# A helical minibinder against a mycobacterial DUF1795 protein

The starting design was a 67-residue minibinder that rested its first and third helices on a DUF1795 domain-containing protein from Mycobacterium. All structures and binding effects described here came from computation, not experiment.

Target sequence: MRLHSEATDEPLLAIPKPAGWTFSTRENSSLVRGALSKPSLEASGFTPSFVVALANVTGDASTPEQALDTERAGRAQKVKIDNDEPGTQCGYPSRTLTYTYEGRASTTLMIAAEDELQNIWISTVDTQTIEPNNPEYLAAKRTILDGFQFSLPNNNQ

Starting design: MSKYDEQVVKSLEQTLELIKDFDSYGAEQLKKFTKKNIKDIKEGKLKLSLFELMEIEFRALKFVGKN

Predicted structure:
Amino acid sequence: MRLHSEATDEPLLAIPKPAGWTFSTRENSSLVRGALSKPSLEASGFTPSFVVALANVTGDASTPEQALDTERAGRAQKVKIDNDEPGTQCGYPSRTLTYTYEGRASTTLMIAAEDELQNIWISTVDTQTIEPNNPEYLAAKRTILDGFQFSLPNNNQ
Amino acid sequence: MSKYDEQVVKSLEQTLELIKDFDSYGAEQLKKFTKKNIKDIKEGKLKLSLFELMEIEFRALKFVGKN
């Protein structure tokens, strides 16, 4: 499903919605572009969720790789990064971080790109759960993170 | 302010509006913390990371996710 864009020059975002997951735009803001949750998987007062953000970091980062490095460094100041998997997503540089935050198993997929106007963009999909080994959560996590779409508008010509 | 700082301030202001009608101790502390972050960013005293913003958003979700 396509996520909200605030301007025509922003990267286009789309996220899979697995069966039984609820999509919400109530939390949307300048940075937050959508959320998924599954209330039936609530445990210990916490509902597993995915939150998508999009930021223009032009002037704060000069390359997509620097944007990813900066975001990783910021998280590493607050949590122990258990795994950092560099890669590509939709043809753009990506990293997938895993860590524990306040007793919740956490994963961050982040994708960064430079557009034709030399804007530097970063998008993140953050997910947290109390029950990281739940098979329904693991299946949804694979579907959502593998299927997350990020494209620059010029690349969609 | 940078484009990023403008996005952060706007997002935090939208989060305050989202939780404005919750008045529990936790909600009032989150509003207070969020307002202080906005002020400090606008004064050039704070660069809020995307992770720190997402911490605020996940805390806010606890109040609104009951629908």

The binder's first helix followed the target's Arg26–Val32 loop and reached a strand, where binder Tyr4 paired backbone to backbone with target Asn56. The third helix set Phe51 among the target's Arg75, Lys78, Tyr99 and Tyr101. Each variant was compared with its parent, the best design up to that point.

## Along the target's loops

The first variant carried tyrosine in place of Leu18, asparagine in place of Glu57 and tyrosine in place of Leu61. On the target, Leu18 had touched Arg26 and Glu27, Glu57 had met Val32, and Leu61 had leaned on Glu27. The variant ranked level with the parent. Tyr61 hydrogen-bonded to the target's Glu27 backbone, perhaps offsetting looser contact at the other two positions.

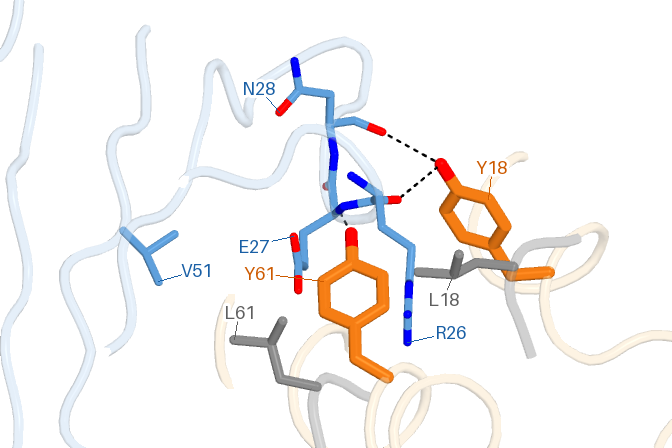
Tyrosines in place of Leu18 and Leu61 near target Arg26 and Glu27, with old side chains gray, new ones orange and target residues blue. Each close-up shows one of several predicted models, with close polar atoms joined by dashes; the text goes by what most predictions agree on, which may be fewer bonds.

Asparagine in place of Ser2 changed a hydrogen-bonding partner of target Asp60. It was predicted to be harmless, probably because the amide kept that bond.

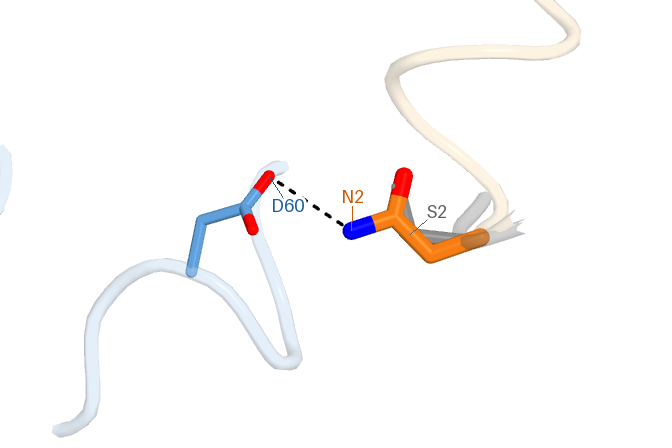
Asparagine in place of Ser2, beside target Asp60.

Serine in place of Gln14 shortened a residue that lay against target Ser29 and bonded to the neighboring Ser30 backbone. Expected affinity hardly moved. Serine kept the packing but lost the hydrogen bond, which therefore seemed dispensable.

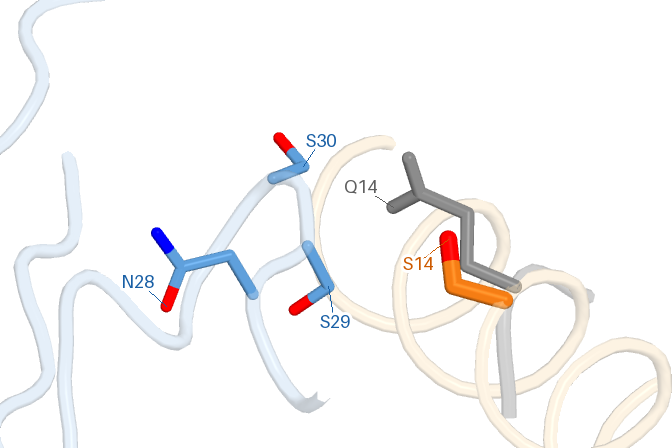
Serine in place of Gln14, near target Ser29 and Ser30.

## Between the target's helix and strands

One variant combined valine in place of Gln7 with isoleucine in place of Phe51. Gln7 had bonded to the target backbone at Ser30, Leu54 and Asn56, while Phe51 had nestled among basic and aromatic side chains. This design was predicted to bind far worse. Val7 no longer reached the strand, and Ile51 kept its packing with target Arg75 but lost Lys78 and both tyrosines. The missing ring was a plausible cause, though the two effects could not be separated.

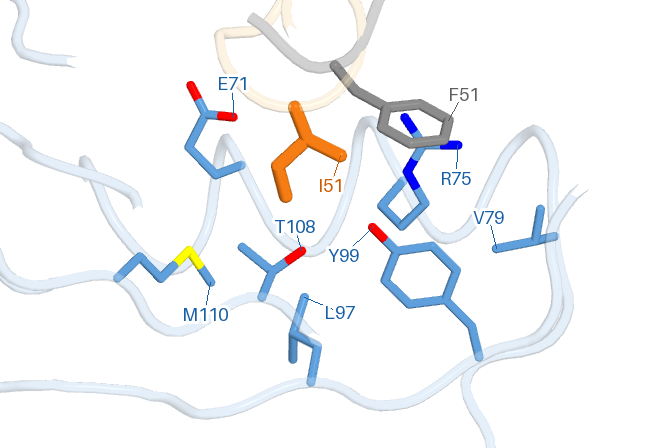
Isoleucine in place of Phe51, among target Glu71, Arg75 and Tyr99.

Leucine in place of Phe51 changed that site alone, and it ranked lower. Leucine still touched target Arg75 and Lys78, but lost Tyr99, Tyr101 and a backbone hydrogen bond to target Glu71. Hydrophobicity apparently was not enough: reaching the tyrosines seemed to require the length and flat face of a ring.

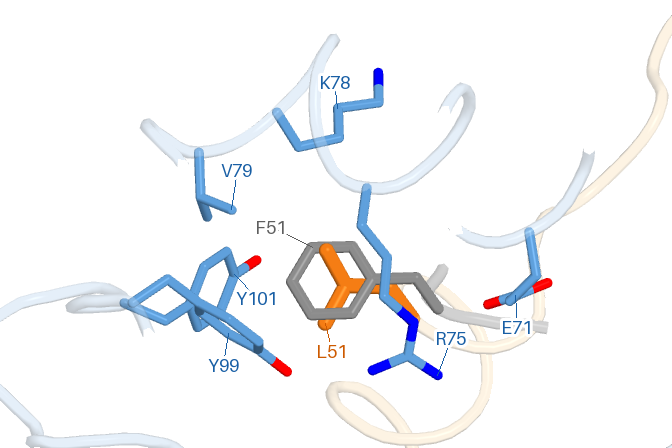
Leucine in place of Phe51, with target Arg75, Lys78, Tyr99 and Tyr101.

Glutamate in place of Lys47 reversed a charge that had paired with target Asp60. Predicted binding stayed about the same. The salt bridge vanished, as did binder Ser2's bond to Asp60. Such pairs can be worth little when water competes for them, which may have applied here.

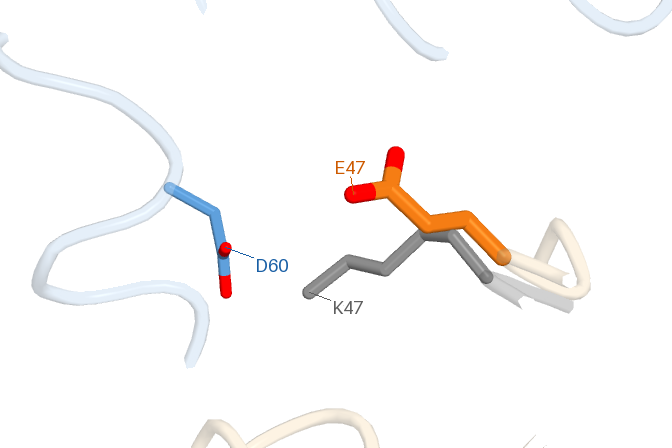
Glutamate in place of Lys47, with target Asp60.

Asparagine in place of Leu50 put a polar group where leucine had rested on target Glu71. The ranking was essentially unchanged. Asn50 touched target Leu31 and Glu71 and bonded to the latter through its backbone, so a similarly sized amide seemed adequate in this setting.

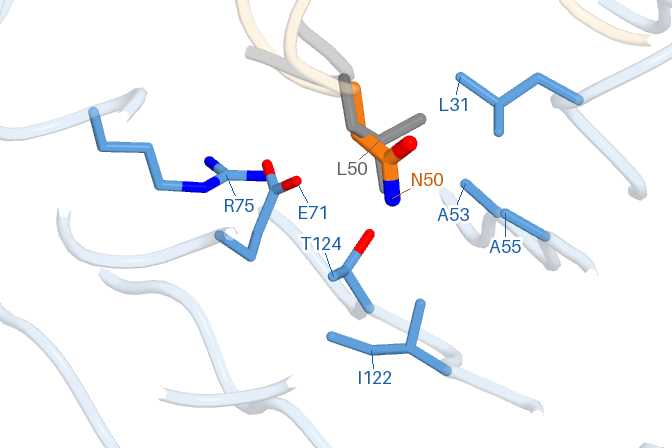
Asparagine in place of Leu50, near target Leu31 and Glu71.

Isoleucine in place of Lys3 came with histidine in place of Leu61. Lys3 had only grazed target Asn56 and Asn119, while Leu61 had contacted target Glu27. The pair was expected to enhance affinity, and this variant succeeded the starting design as parent. Ile3 settled against Asn56, His61 stayed on Glu27, and binder Leu50 gained contact with target Ala55 and a backbone bond to target Glu71. Closer seating along the strand may have helped, but neither replacement was tested alone.

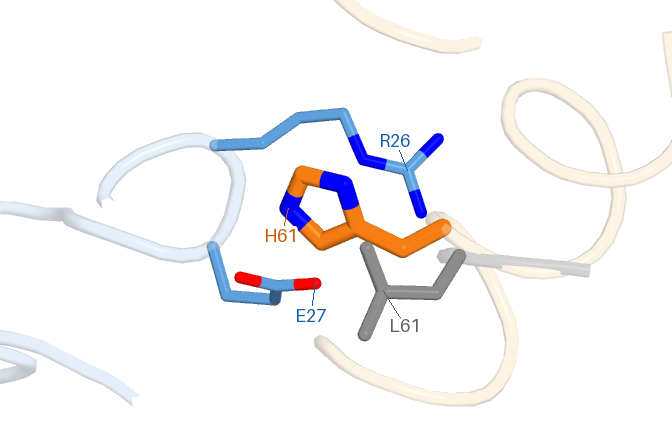
Histidine in place of Leu61, near target Arg26 and Glu27, with the old binder superimposed on the new pose.

## The face of the third helix

Asparagine in place of Leu50 returned, now with methionine in place of Glu55. In this parent, Leu50 touched target Leu31, Ala55 and Glu71, and Glu55 hydrogen-bonded to target Tyr101. The result was expected to be a much weaker binder. Asn50 traded its position's earlier contacts for a bond to target Thr124, while Met55 met Tyr101 without bonding. Lost leucine packing may have mattered more in this parent, but since asparagine had been tolerated before, methionine or the combination could also have been responsible.

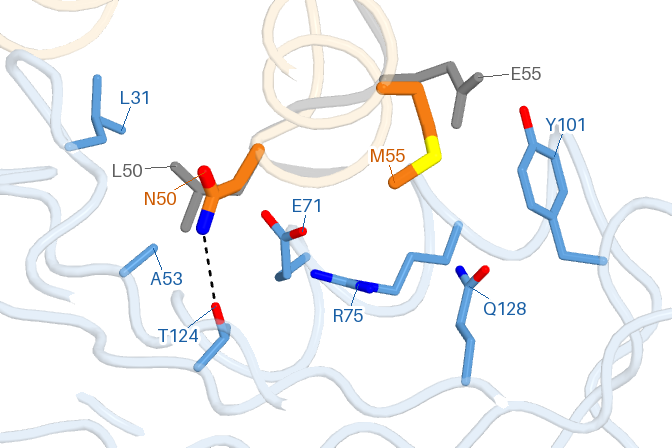
Asparagine in place of Leu50 and methionine in place of Glu55, near target Glu71, Tyr101 and Thr124.

Aspartate in place of Glu52 shortened an acid lying against target Lys78. It ranked alongside the parent. Asp52 formed a salt bridge with that lysine, while binder Met54 lost target Val32, possibly an even trade.

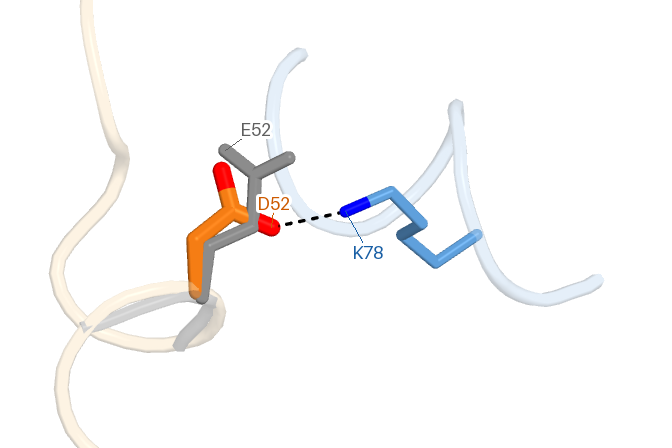
Aspartate in place of Glu52, beside target Lys78.

Aspartate in place of Gly65 added a side chain where the binder had scarcely reached target Arg26. The replacement was predicted to be helpful and was carried forward. Asp65 formed a salt bridge with Arg26, the likely source of the gain, since no other contact changed.

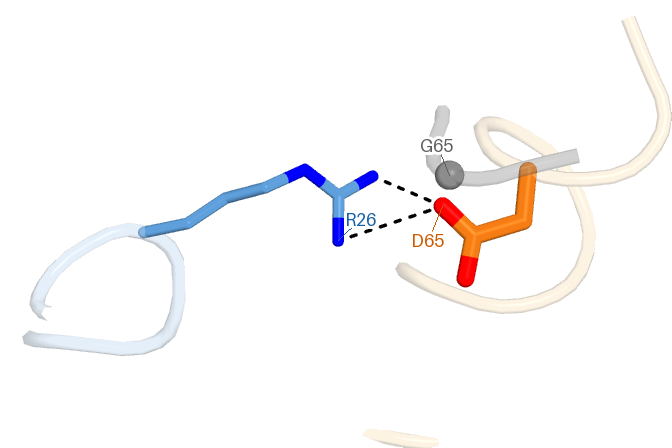
Aspartate in place of Gly65, beside target Arg26.

The next variant had aspartate in place of Glu55 and tyrosine in place of Phe58. Glu55 had bonded to target Tyr101 near the like-charged target Glu102, and Phe58 had touched target Glu27 and Val51. No clear change in affinity was predicted. Asp55 kept the bond while avoiding Glu102, which paired with binder Arg59, but Tyr58 merely brushed target Phe46. Better electrostatics may have balanced poorer packing.

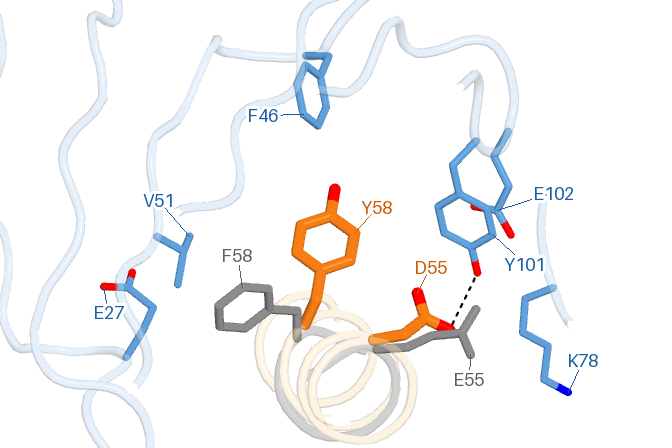
Aspartate in place of Glu55 and tyrosine in place of Phe58, near target Phe46, Tyr101 and Glu102.

Leucine in place of Met54 put a branched side chain where a flexible one had met target Val32 and Ala53. It ranked about equally. Leucine made only glancing contacts, suggesting that snug packing here was not essential.

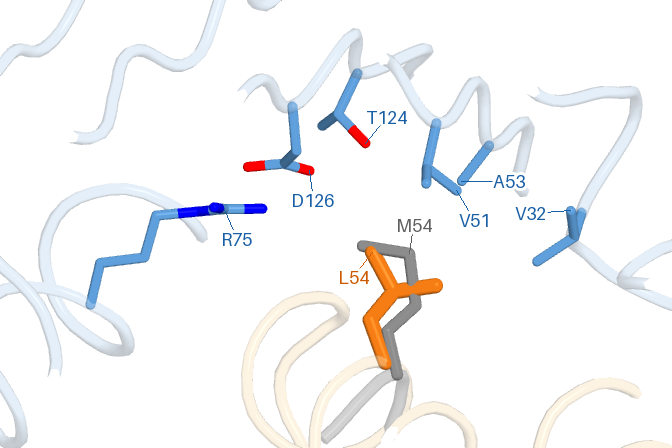
Leucine in place of Met54, among target Val32, Val51 and Ala53.

## Around target Leu31, Tyr101 and Phe46

Asparagine in place of Gln7 was paired with arginine in place of Glu55. The old side chains had bonded to the target's Asn56 backbone and Tyr101, respectively. Together the replacements were predicted to be harmless. Both bonds disappeared, although Asn7 stayed against target Ser30 and Leu31 and Arg55 against Tyr101. Neither bond appeared indispensable.

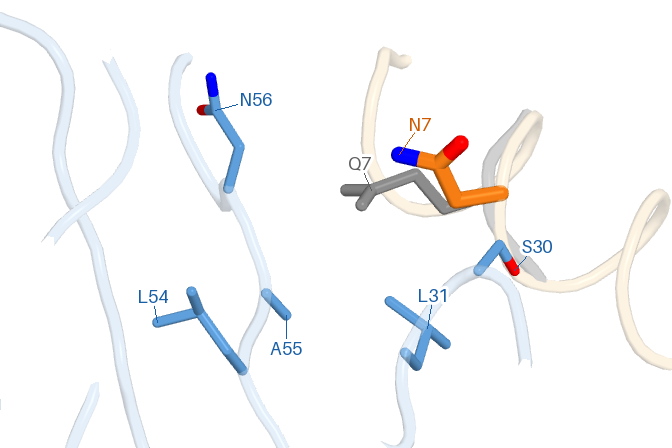
Asparagine in place of Gln7, near target Ser30, Leu31 and Asn56.

Another variant brought alanine in place of Ser11, valine in place of Leu53 and aspartate in place of Glu55. Ser11 had skimmed target Ser29 and Ser30, Leu53 had rested on target Leu31, and Glu55 had bonded to target Tyr101. This design was predicted to bind better and became the parent. Ala11 joined Val53 against Leu31 and made a backbone bond to Ser30, while Asp55 held Tyr101 without crowding target Glu102. Alanine's preference for helices, closer loop packing and reduced repulsion were all plausible contributors, though none was isolated.

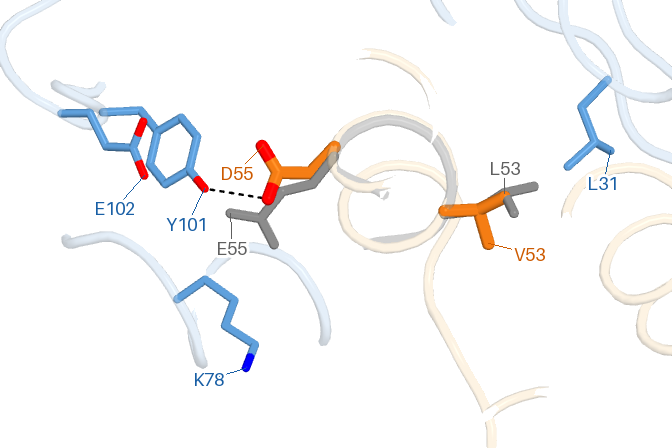
Aspartate in place of Glu55 and valine in place of Leu53, with target Leu31, Tyr101 and Glu102.

Tyrosines in place of Phe33 and Phe58 added hydroxyls to two rings, the first without lasting target contact and the second now against target Phe46. The variant ranked with the parent and was not kept. Tyr33 remained outside the interface and Tyr58 stayed on Phe46, so the hydroxyls apparently added little.

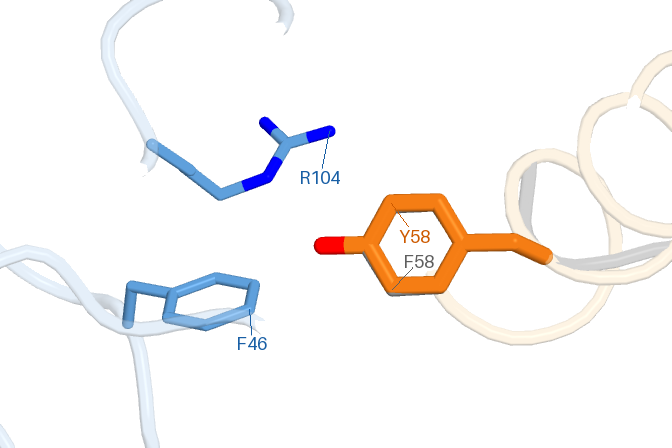
Tyrosine in place of Phe58, near target Phe46 and Arg104.

## The interface as a whole

The best design carried Ile3, Ala11, Val53, Asp55, His61 and Asp65. It ranked far higher than the starting design, and its interface was modelled with confidence.

Final design: MSIYDEQVVKALEQTLELIKDFDSYGAEQLKKFTKKNIKDIKEGKLKLSLFEVMDIEFRAHKFVDKN

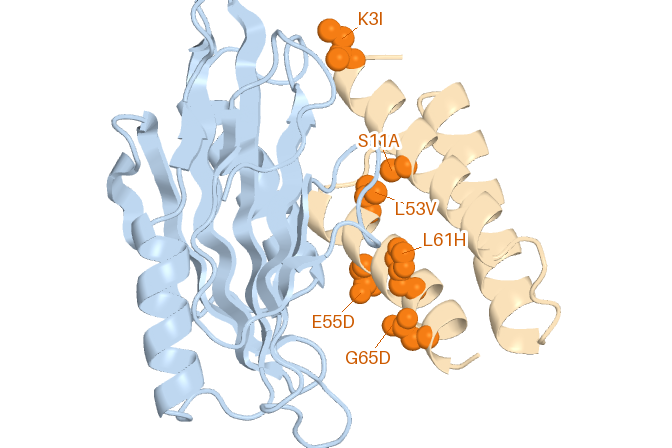
The final complex, with the target pale blue, the binder pale orange and side chains that differ from the start as orange spheres.

The predictions most clearly favored phenylalanine at binder position 51, reaching target Tyr99 and Tyr101, and an acid at 65, facing target Arg26. Binder Tyr4, never varied, lay along the target strand. In combinations, they favored isoleucine at 3 with histidine at 61, and small nonpolar residues at 11 and 53 against target Leu31 with a short acid at 55 beside Tyr101. Polar contacts from binder positions 14 and 47 appeared expendable. The replacements to avoid, by these predictions, were leucine or isoleucine at 51 and the pairing of asparagine at 50 with methionine at 55.